The target is a phloem protein 2-like protein from Musaceae.

Target sequence: MSLQGHSVECHTSHWLADHSQEGVNEAEHIIRIPAKAMNITWGRDGRFWRWNELPRDELPKDFSKDNNLCVAELIQVNWLEVKGTLNLAKHKDALSNFKVFEIVYHIKFNIDAFGWSKAPVMFELVTPDGHREKRIEIMESYRKRSCEWLEIHGGVFKLPQDMKGEVEFGISETESHWWKGGMIFAGASIKLKMDGTQN

Starting binder: QEEEVTLERKELQADGIDIRLVYEQDKEGKYIIYEAWLITPGGDVFEVPPFMVSANGDSEDAVFERIARVALDYYERFYRRRR

A model of the two together, with the target as the first chain:
Amino acid sequence: MSLQGHSVECHTSHWLADHSQEGVNEAEHIIRIPAKAMNITWGRDGRFWRWNELPRDELPKDFSKDNNLCVAELIQVNWLEVKGTLNLAKHKDALSNFKVFEIVYHIKFNIDAFGWSKAPVMFELVTPDGHREKRIEIMESYRKRSCEWLEIHGGVFKLPQDMKGEVEFGISETESHWWKGGMIFAGASIKLKMDGTQN
Amino acid sequence: QEEEVTLERKELQADGIDIRLVYEQDKEGKYIIYEAWLITPGGDVFEVPPFMVSANGDSEDAVFERIARVALDYYERFYRRRR
Repeated sequence: MSLQGHSVECHTSHWLADHSQEGVNEAEHIIRIPAKAMNITWGRDGRFWRWNELPRDELPKDFSKDNNLCVAELIQVNWLEVKGTLNLAKHKDALSNFKVFEIVYHIKFNIDAFGWSKAPVMFELVTPDGHREKRIEIMESYRKRSCEWLEIHGGVFKLPQDMKGEVEFGISETESHWWKGGMIFAGASIKLKMDGTQN
Repeated sequence: QEEEVTLERKELQADGIDIRLVYEQDKEGKYIIYEAWLITPGGDVFEVPPFMVSANGDSEDAVFERIARVALDYYERFYRRRR
């Protein structure tokens, strides 16, 4: 990784989204937003996050048809923030002819994952017109299915006809201050919902 | 060269452990702890990796109690031999 930074950014160990990592599968109507295309607080500091390149056959299905990709392994944090944006104009062709979309997060828990039983994890979605969705989950029930990729529902949104602006979305837990770790994050996919195709 | 941000230092004691902090408080009231060192009564020294704490409108004393709690929770989970 090339080190480039301004004076302030040299003290923050955050991963800044690399949007060139986004991909589109037009045949399956999926926009892939891998972990490297999202902003991850502490994501550049190996004490908190580790980047692991995985071969295609070890990635979630929505990511397994591309090249190898890096996933983000959470070692430990007390302050979890993973935030992404989707530029609608940039993806207009992939999104045209469809009006309802679901954000799905792809997460796996290591067998030694910890700290998830009392930490309320928030999934947020904000559309350009100001529509907001918020879900709060205690992730311990998902942790029980350790070592398999899980699809976590992150919200549903509709597109304006002009296809302008950005959809903001993300995962956070900044309220408990509780140390947590052992989560592996591959990214988010944006998918056409099965019952939305008629419009 | 680092820019405008002035790092602050603080010493606390909690649960018989001395805690030395290097931190900043951003404009939104969030505390970013860049260094946290725990010194036990026996003289052992442990480093807690960086972390963040919201002020939530609480008093400074309450916030530093929360900061100490975060640091001690790390120590208990990852350094204490009794589990």

Every structure and every effect on binding described here is a computational prediction, not a measurement.

Q: What happens if the binder takes two edits, E to I at position 3 and R to M at position 69?

A: The design ranks higher and becomes the running best, carrying both edits forward. Loop position 3 makes no lasting target contact before or after. On the first helix, R69 had none either, but M69 rests against the target's H177, and the binder's D73 gains a hydrogen bond to the backbone of the target's W179. A flexible, nonpolar methionine plausibly suits the histidine ring, though this step cannot separate the two edits.

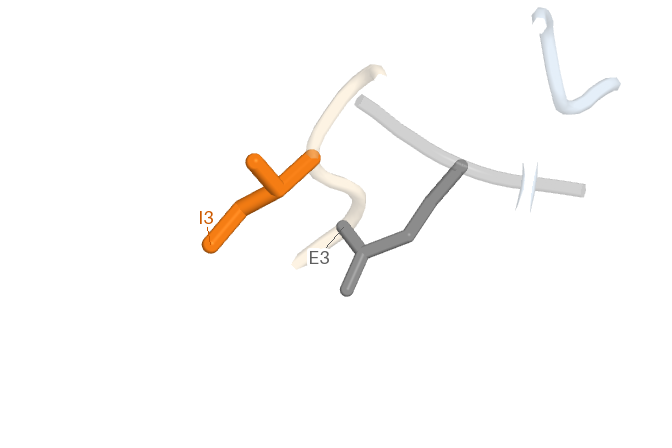
E to I at position 3, with the old binder overlaid on the new pose and no target residue near enough to draw; close-ups show old side chains in gray, new ones in orange and target residues in blue. Dashes in these pictures mark polar contacts in a single prediction; a bond that most other predictions lack is treated as absent in the text.

Q: What about F to R at position 78?

A: The predicted effect is about neutral, and the edit is not kept. The binder's helical F78 lay against the target's F114, whereas arginine finds no steady partner. The binder's Y74 also loses its packing and hydrogen bond with the target's Q76, while the binder's R77 gains a hydrogen bond to that glutamine, which may offset the losses.

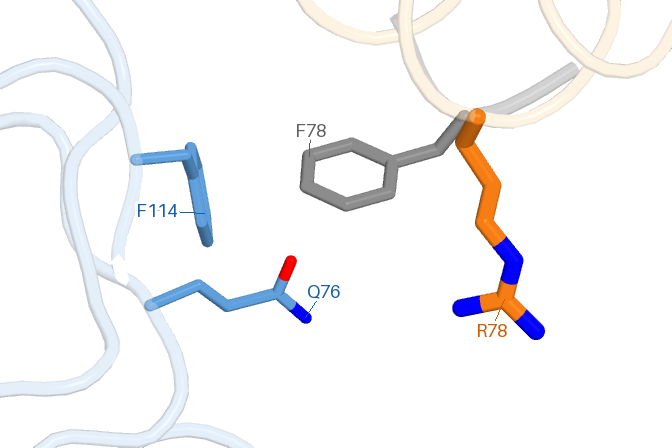
F to R at position 78, with the target's Q76 and F114.

Q: Suppose we combine M to I at position 52 with R to L at position 66?

A: This ranks far lower than the running best, so both are dropped. On the binder's fifth strand, M52 touches the target's T41, W42 and W79 and forms a backbone hydrogen bond to N78. The shorter, branched isoleucine keeps all but T41. On the helix, L66 touches the target's H177 just as arginine did. Methionine's reach may matter, but either edit could be responsible.

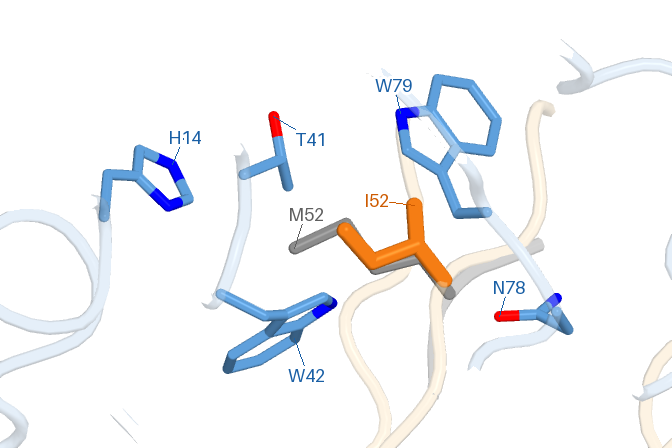
M to I at position 52, with the target's H14, T41, W42, N78 and W79.

Q: How does F to W at position 51 fare?

A: It brings a large predicted loss and is discarded. F51, also on the fifth strand, fits against the target's N78 and W179. With tryptophan, the binder cannot be placed with confidence, so there are no new contacts to read. The larger ring may simply not fit.

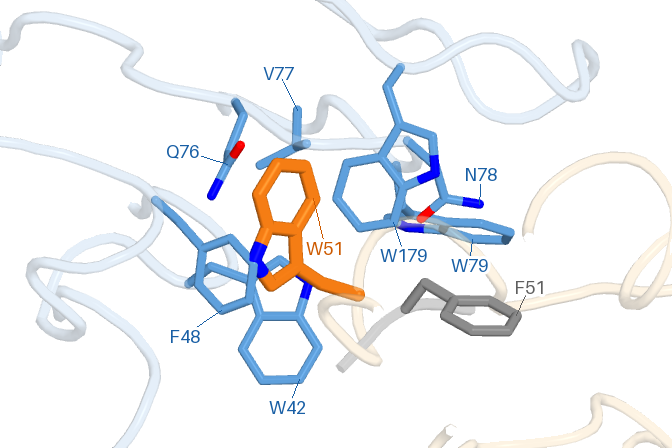
F to W at position 51, overlaid on the earlier design's pose, with target residues including N78, W79 and W179.

Q: What follows from P to G at position 49 plus R to M at position 77?

A: The pair ranks much worse, and neither stays. The binder's loop residue P49 sat against the target's F48 and W179; glycine only grazes R47 and F48. Helical M77 keeps arginine's contact with the target's F114 and adds W179. The binder shifts, gaining among other contacts a salt bridge from its E47 to the target's R47, while its D73 lets go of W179. Replacing rigid proline with flexible glycine could unsettle the loop, though that edit is not isolated.

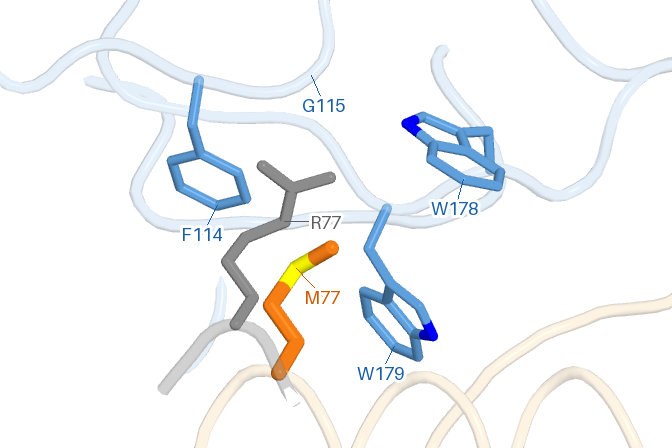
R to M at position 77, with the target's F114, G115, W178 and W179.

Q: And F to I at position 51, together with R to K at position 66?

A: The predicted effect is negative, so the running best stands. I51 still meets the target's W179 but no longer N78, and K66 hardly reaches the target's H177. Either weakened contact could contribute. Alongside the tryptophan result, this is consistent with position 51 preferring phenylalanine's size and flat shape.

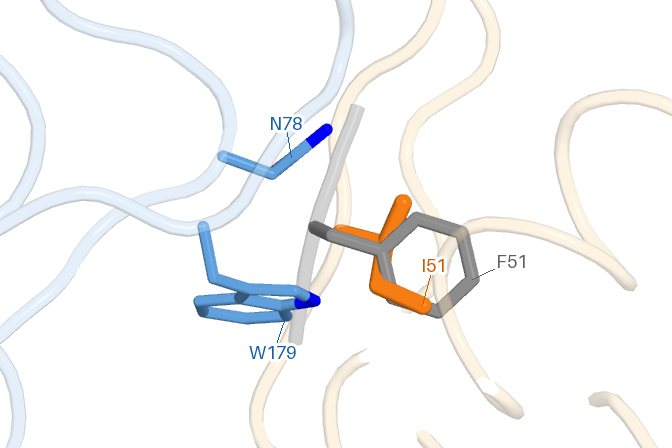
F to I at position 51, with the target's N78 and W179.

Q: What does E to R at position 4 do?

A: It ranks lower and is set aside. This binder loop residue trades packing against the target's Q4 for a hydrogen bond to S7, and the binder's S54 gains a backbone hydrogen bond to the target's H177. These contacts do not explain the loss, a reminder that added hydrogen bonds need not improve a design.

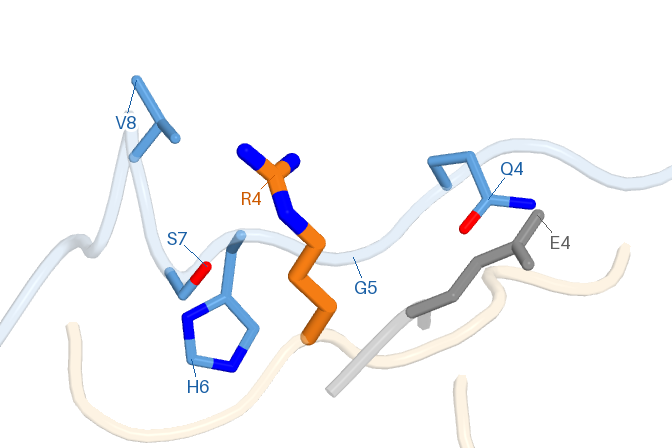
E to R at position 4, with the target's Q4, G5, H6, S7 and V8.

Q: What if the step is M to L at position 69 and Y to K at position 74?

A: The result ranks far worse, and both are rejected. On the binder's helix, M69 touched the target's H177, while Y74 packed against Q76 and W179 and hydrogen-bonded to Q76. The variant has no reliable pose. Lysine cannot supply tyrosine's flat face beside a tryptophan, which is a plausible cause, but the leucine may share the blame.

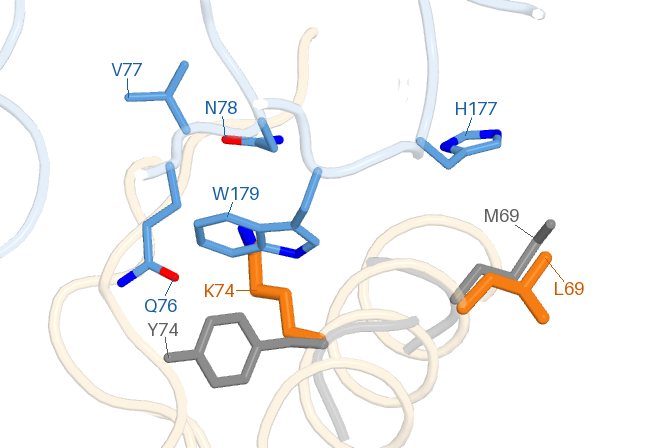
Y to K at position 74 and M to L at position 69, overlaid on the earlier design's pose, with target residues including Q76, H177 and W179.

Q: How about P to M at position 49?

A: A large predicted loss results, so proline stays. Methionine lies against the target's R47 and F48 instead of F48 and W179, and the pose moves. The binder's F78 picks up the target's Q76 and W179, but the binder loses its R66 contact with H177, its D73 contact with W178 and its Y74 hydrogen bond to Q76. Both variants lacking this proline shift, suggesting that its compact, rigid ring helps seat the loop.

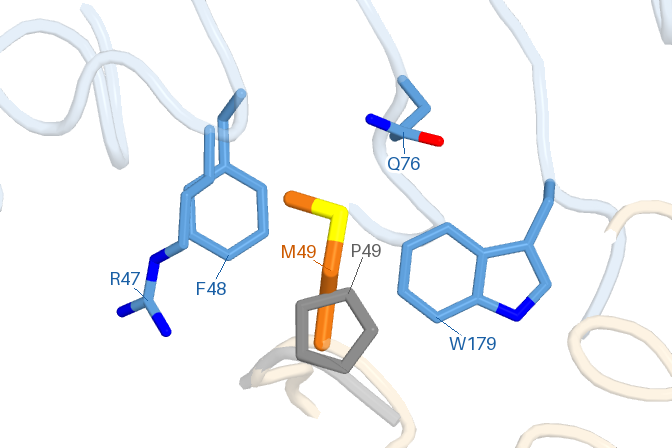
P to M at position 49, with the target's R47, F48, Q76 and W179.

Q: Where does V to M at position 48 leave us?

A: The design ranks much lower, and the edit goes no further. On the binder's fourth strand, valine only brushes the target's W179. Methionine packs against it, but the binder's Y74 loses hold of the target's Q76. That same loss was tolerated with R78, so it may not be the whole explanation; the longer side chain might also crowd the site.

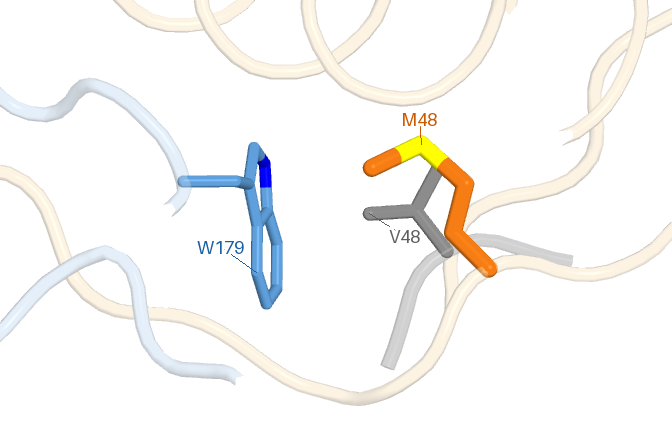
V to M at position 48, with the target's W179.

Q: What comes of K to M at position 30 with F to Q at position 78?

A: The predicted effect is strongly negative, and neither is retained. M30, on the binder's third strand, touches the target's W79 as lysine did. Q78 gives up the target's F114, and the binder's Y74 loses its hydrogen bond to Q76. Arginine at 78 tolerated similar losses but came with a new hydrogen bond, unseen here. Lysine's charge may also favor the tryptophan ring; this step cannot tell us which matters.

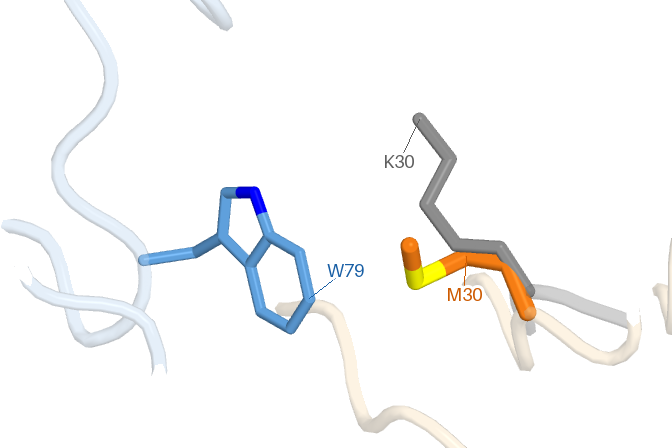
K to M at position 30, with the target's W79.

Q: Now take E to R at position 4 along with P to E at position 50: what happens?

A: It ranks far below the running best, which remains unchanged. The binder's E4 had touched the target's Q4, and its loop residue P50 had nestled against W42, R47 and F48. No trustworthy pose emerges. The arginine alone cost less and kept a pose, so the further damage probably comes from putting a charged glutamate against a largely aromatic patch.

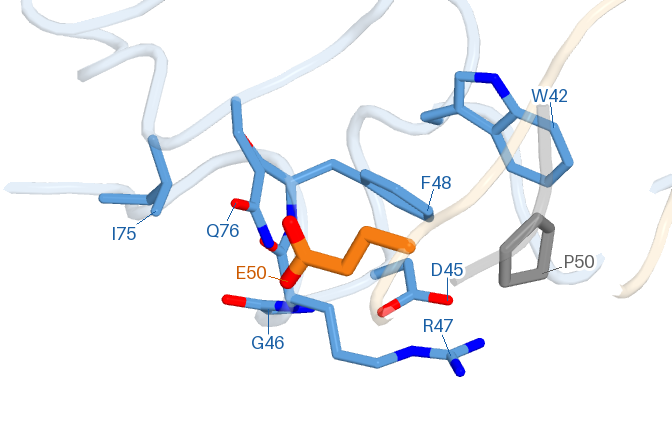
P to E at position 50, overlaid on the earlier design's pose, with target residues including W42, R47 and F48.

Q: What is the effect of Y to W at position 34?

A: It is a predicted gain, and this design becomes the running best. Tyrosine on the binder's third strand had no stable contact with the target, whereas tryptophan reaches V8 and W42. Its broader ring probably bridges a gap to this nonpolar surface.

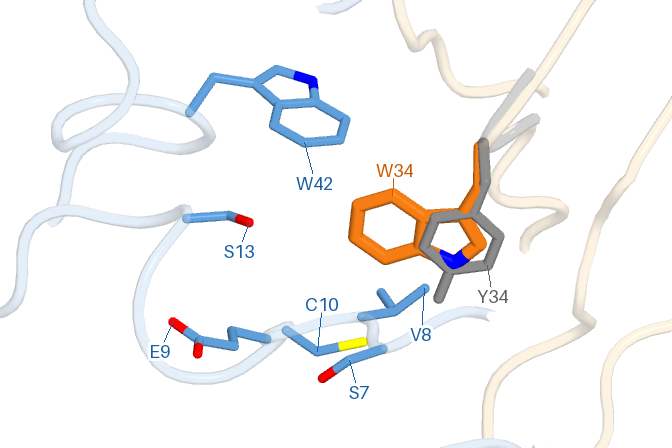
Y to W at position 34, with target residues including V8, E9 and W42.

Q: And I to L at position 3?

A: The ranking is essentially unchanged, so isoleucine stays. Neither side chain holds a contact with the target, and this binder loop seems indifferent to which of the two it carries.

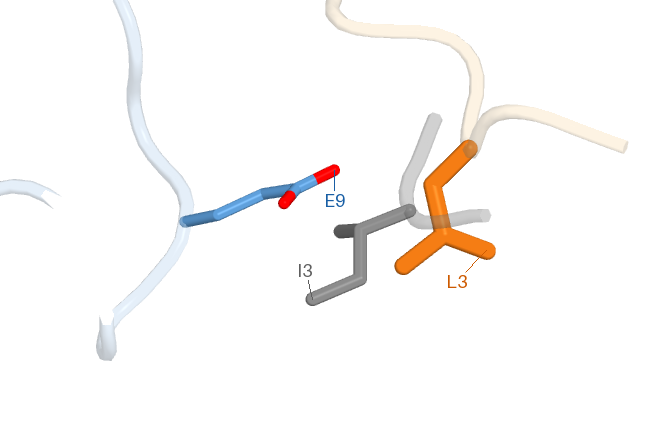
I to L at position 3, with the old binder overlaid on the new pose and the target's E9.

Q: What about V to A at position 70?

A: This ranks better and takes over as the running best. The binder's helical V70 touched the target's N78, H177 and W179. Alanine packs only against H177 but keeps the backbone hydrogen bond to W179, while the binder's R66 loses its H177 contact. Lost contacts do not explain a gain; perhaps alanine relieves crowding or stabilizes the helix, which it suits better than valine does.

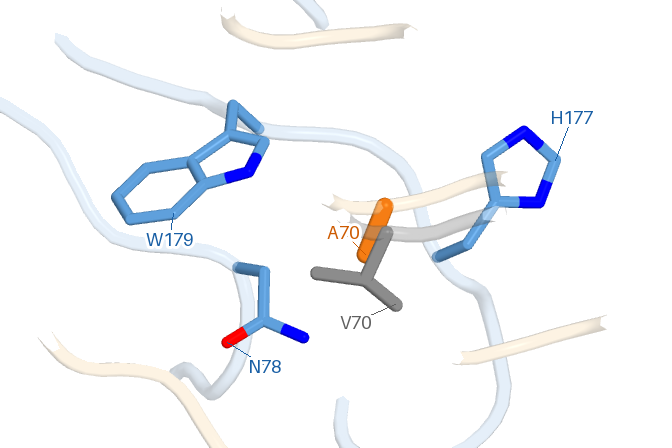
V to A at position 70, with the target's N78, H177 and W179.

That design is the overall best. It carries I3, W34, M69 and A70, ranks far higher than the start and has a confidently predicted interface.

Final binder: QEIEVTLERKELQADGIDIRLVYEQDKEGKYIIWEAWLITPGGDVFEVPPFMVSANGDSEDAVFERIAMAALDYYERFYRRRR

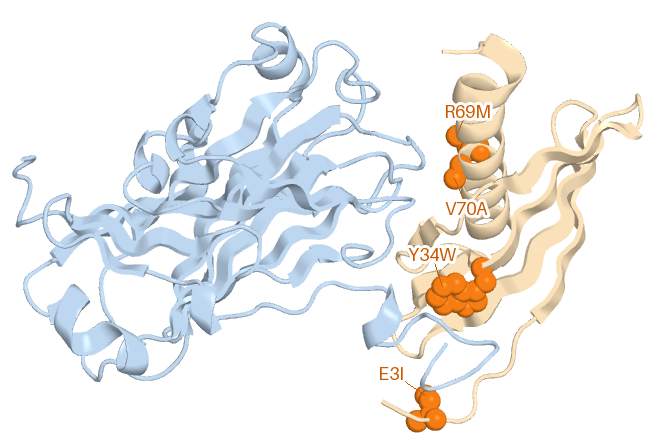
The whole final complex, with the target in pale blue, the binder in pale orange and side chains that differ from the start as orange spheres.

Q: So what does this target want from a binder?

A: The predictions favor closely fitted, mostly nonpolar side chains against its aromatic residues. The binder's P49 and P50 provide rigid rings against the target's W42, F48 and W179. Phenylalanine at binder position 51 meets N78 and W179, methionine at 52 spans T41, W42 and W79, and tryptophan at 34 extends the interface to V8.

On the binder's helix, the favored arrangement has flexible M69 and small A70 beside the target's H177, D73 hydrogen-bonding to the backbone of W179, and aromatic Y74 against Q76 and W179. The binder's K30 covers the target's W79, and its R77 and F78 cover F114, although 78 tolerates arginine. The evidence for positions 30, 52, 69, 74 and 77 comes only from paired edits.

The predictions argue against replacing either proline, adding bulk at 48 or 51, and putting arginine at 4. Near the target's W179, they appear to reward fit more than extra contact.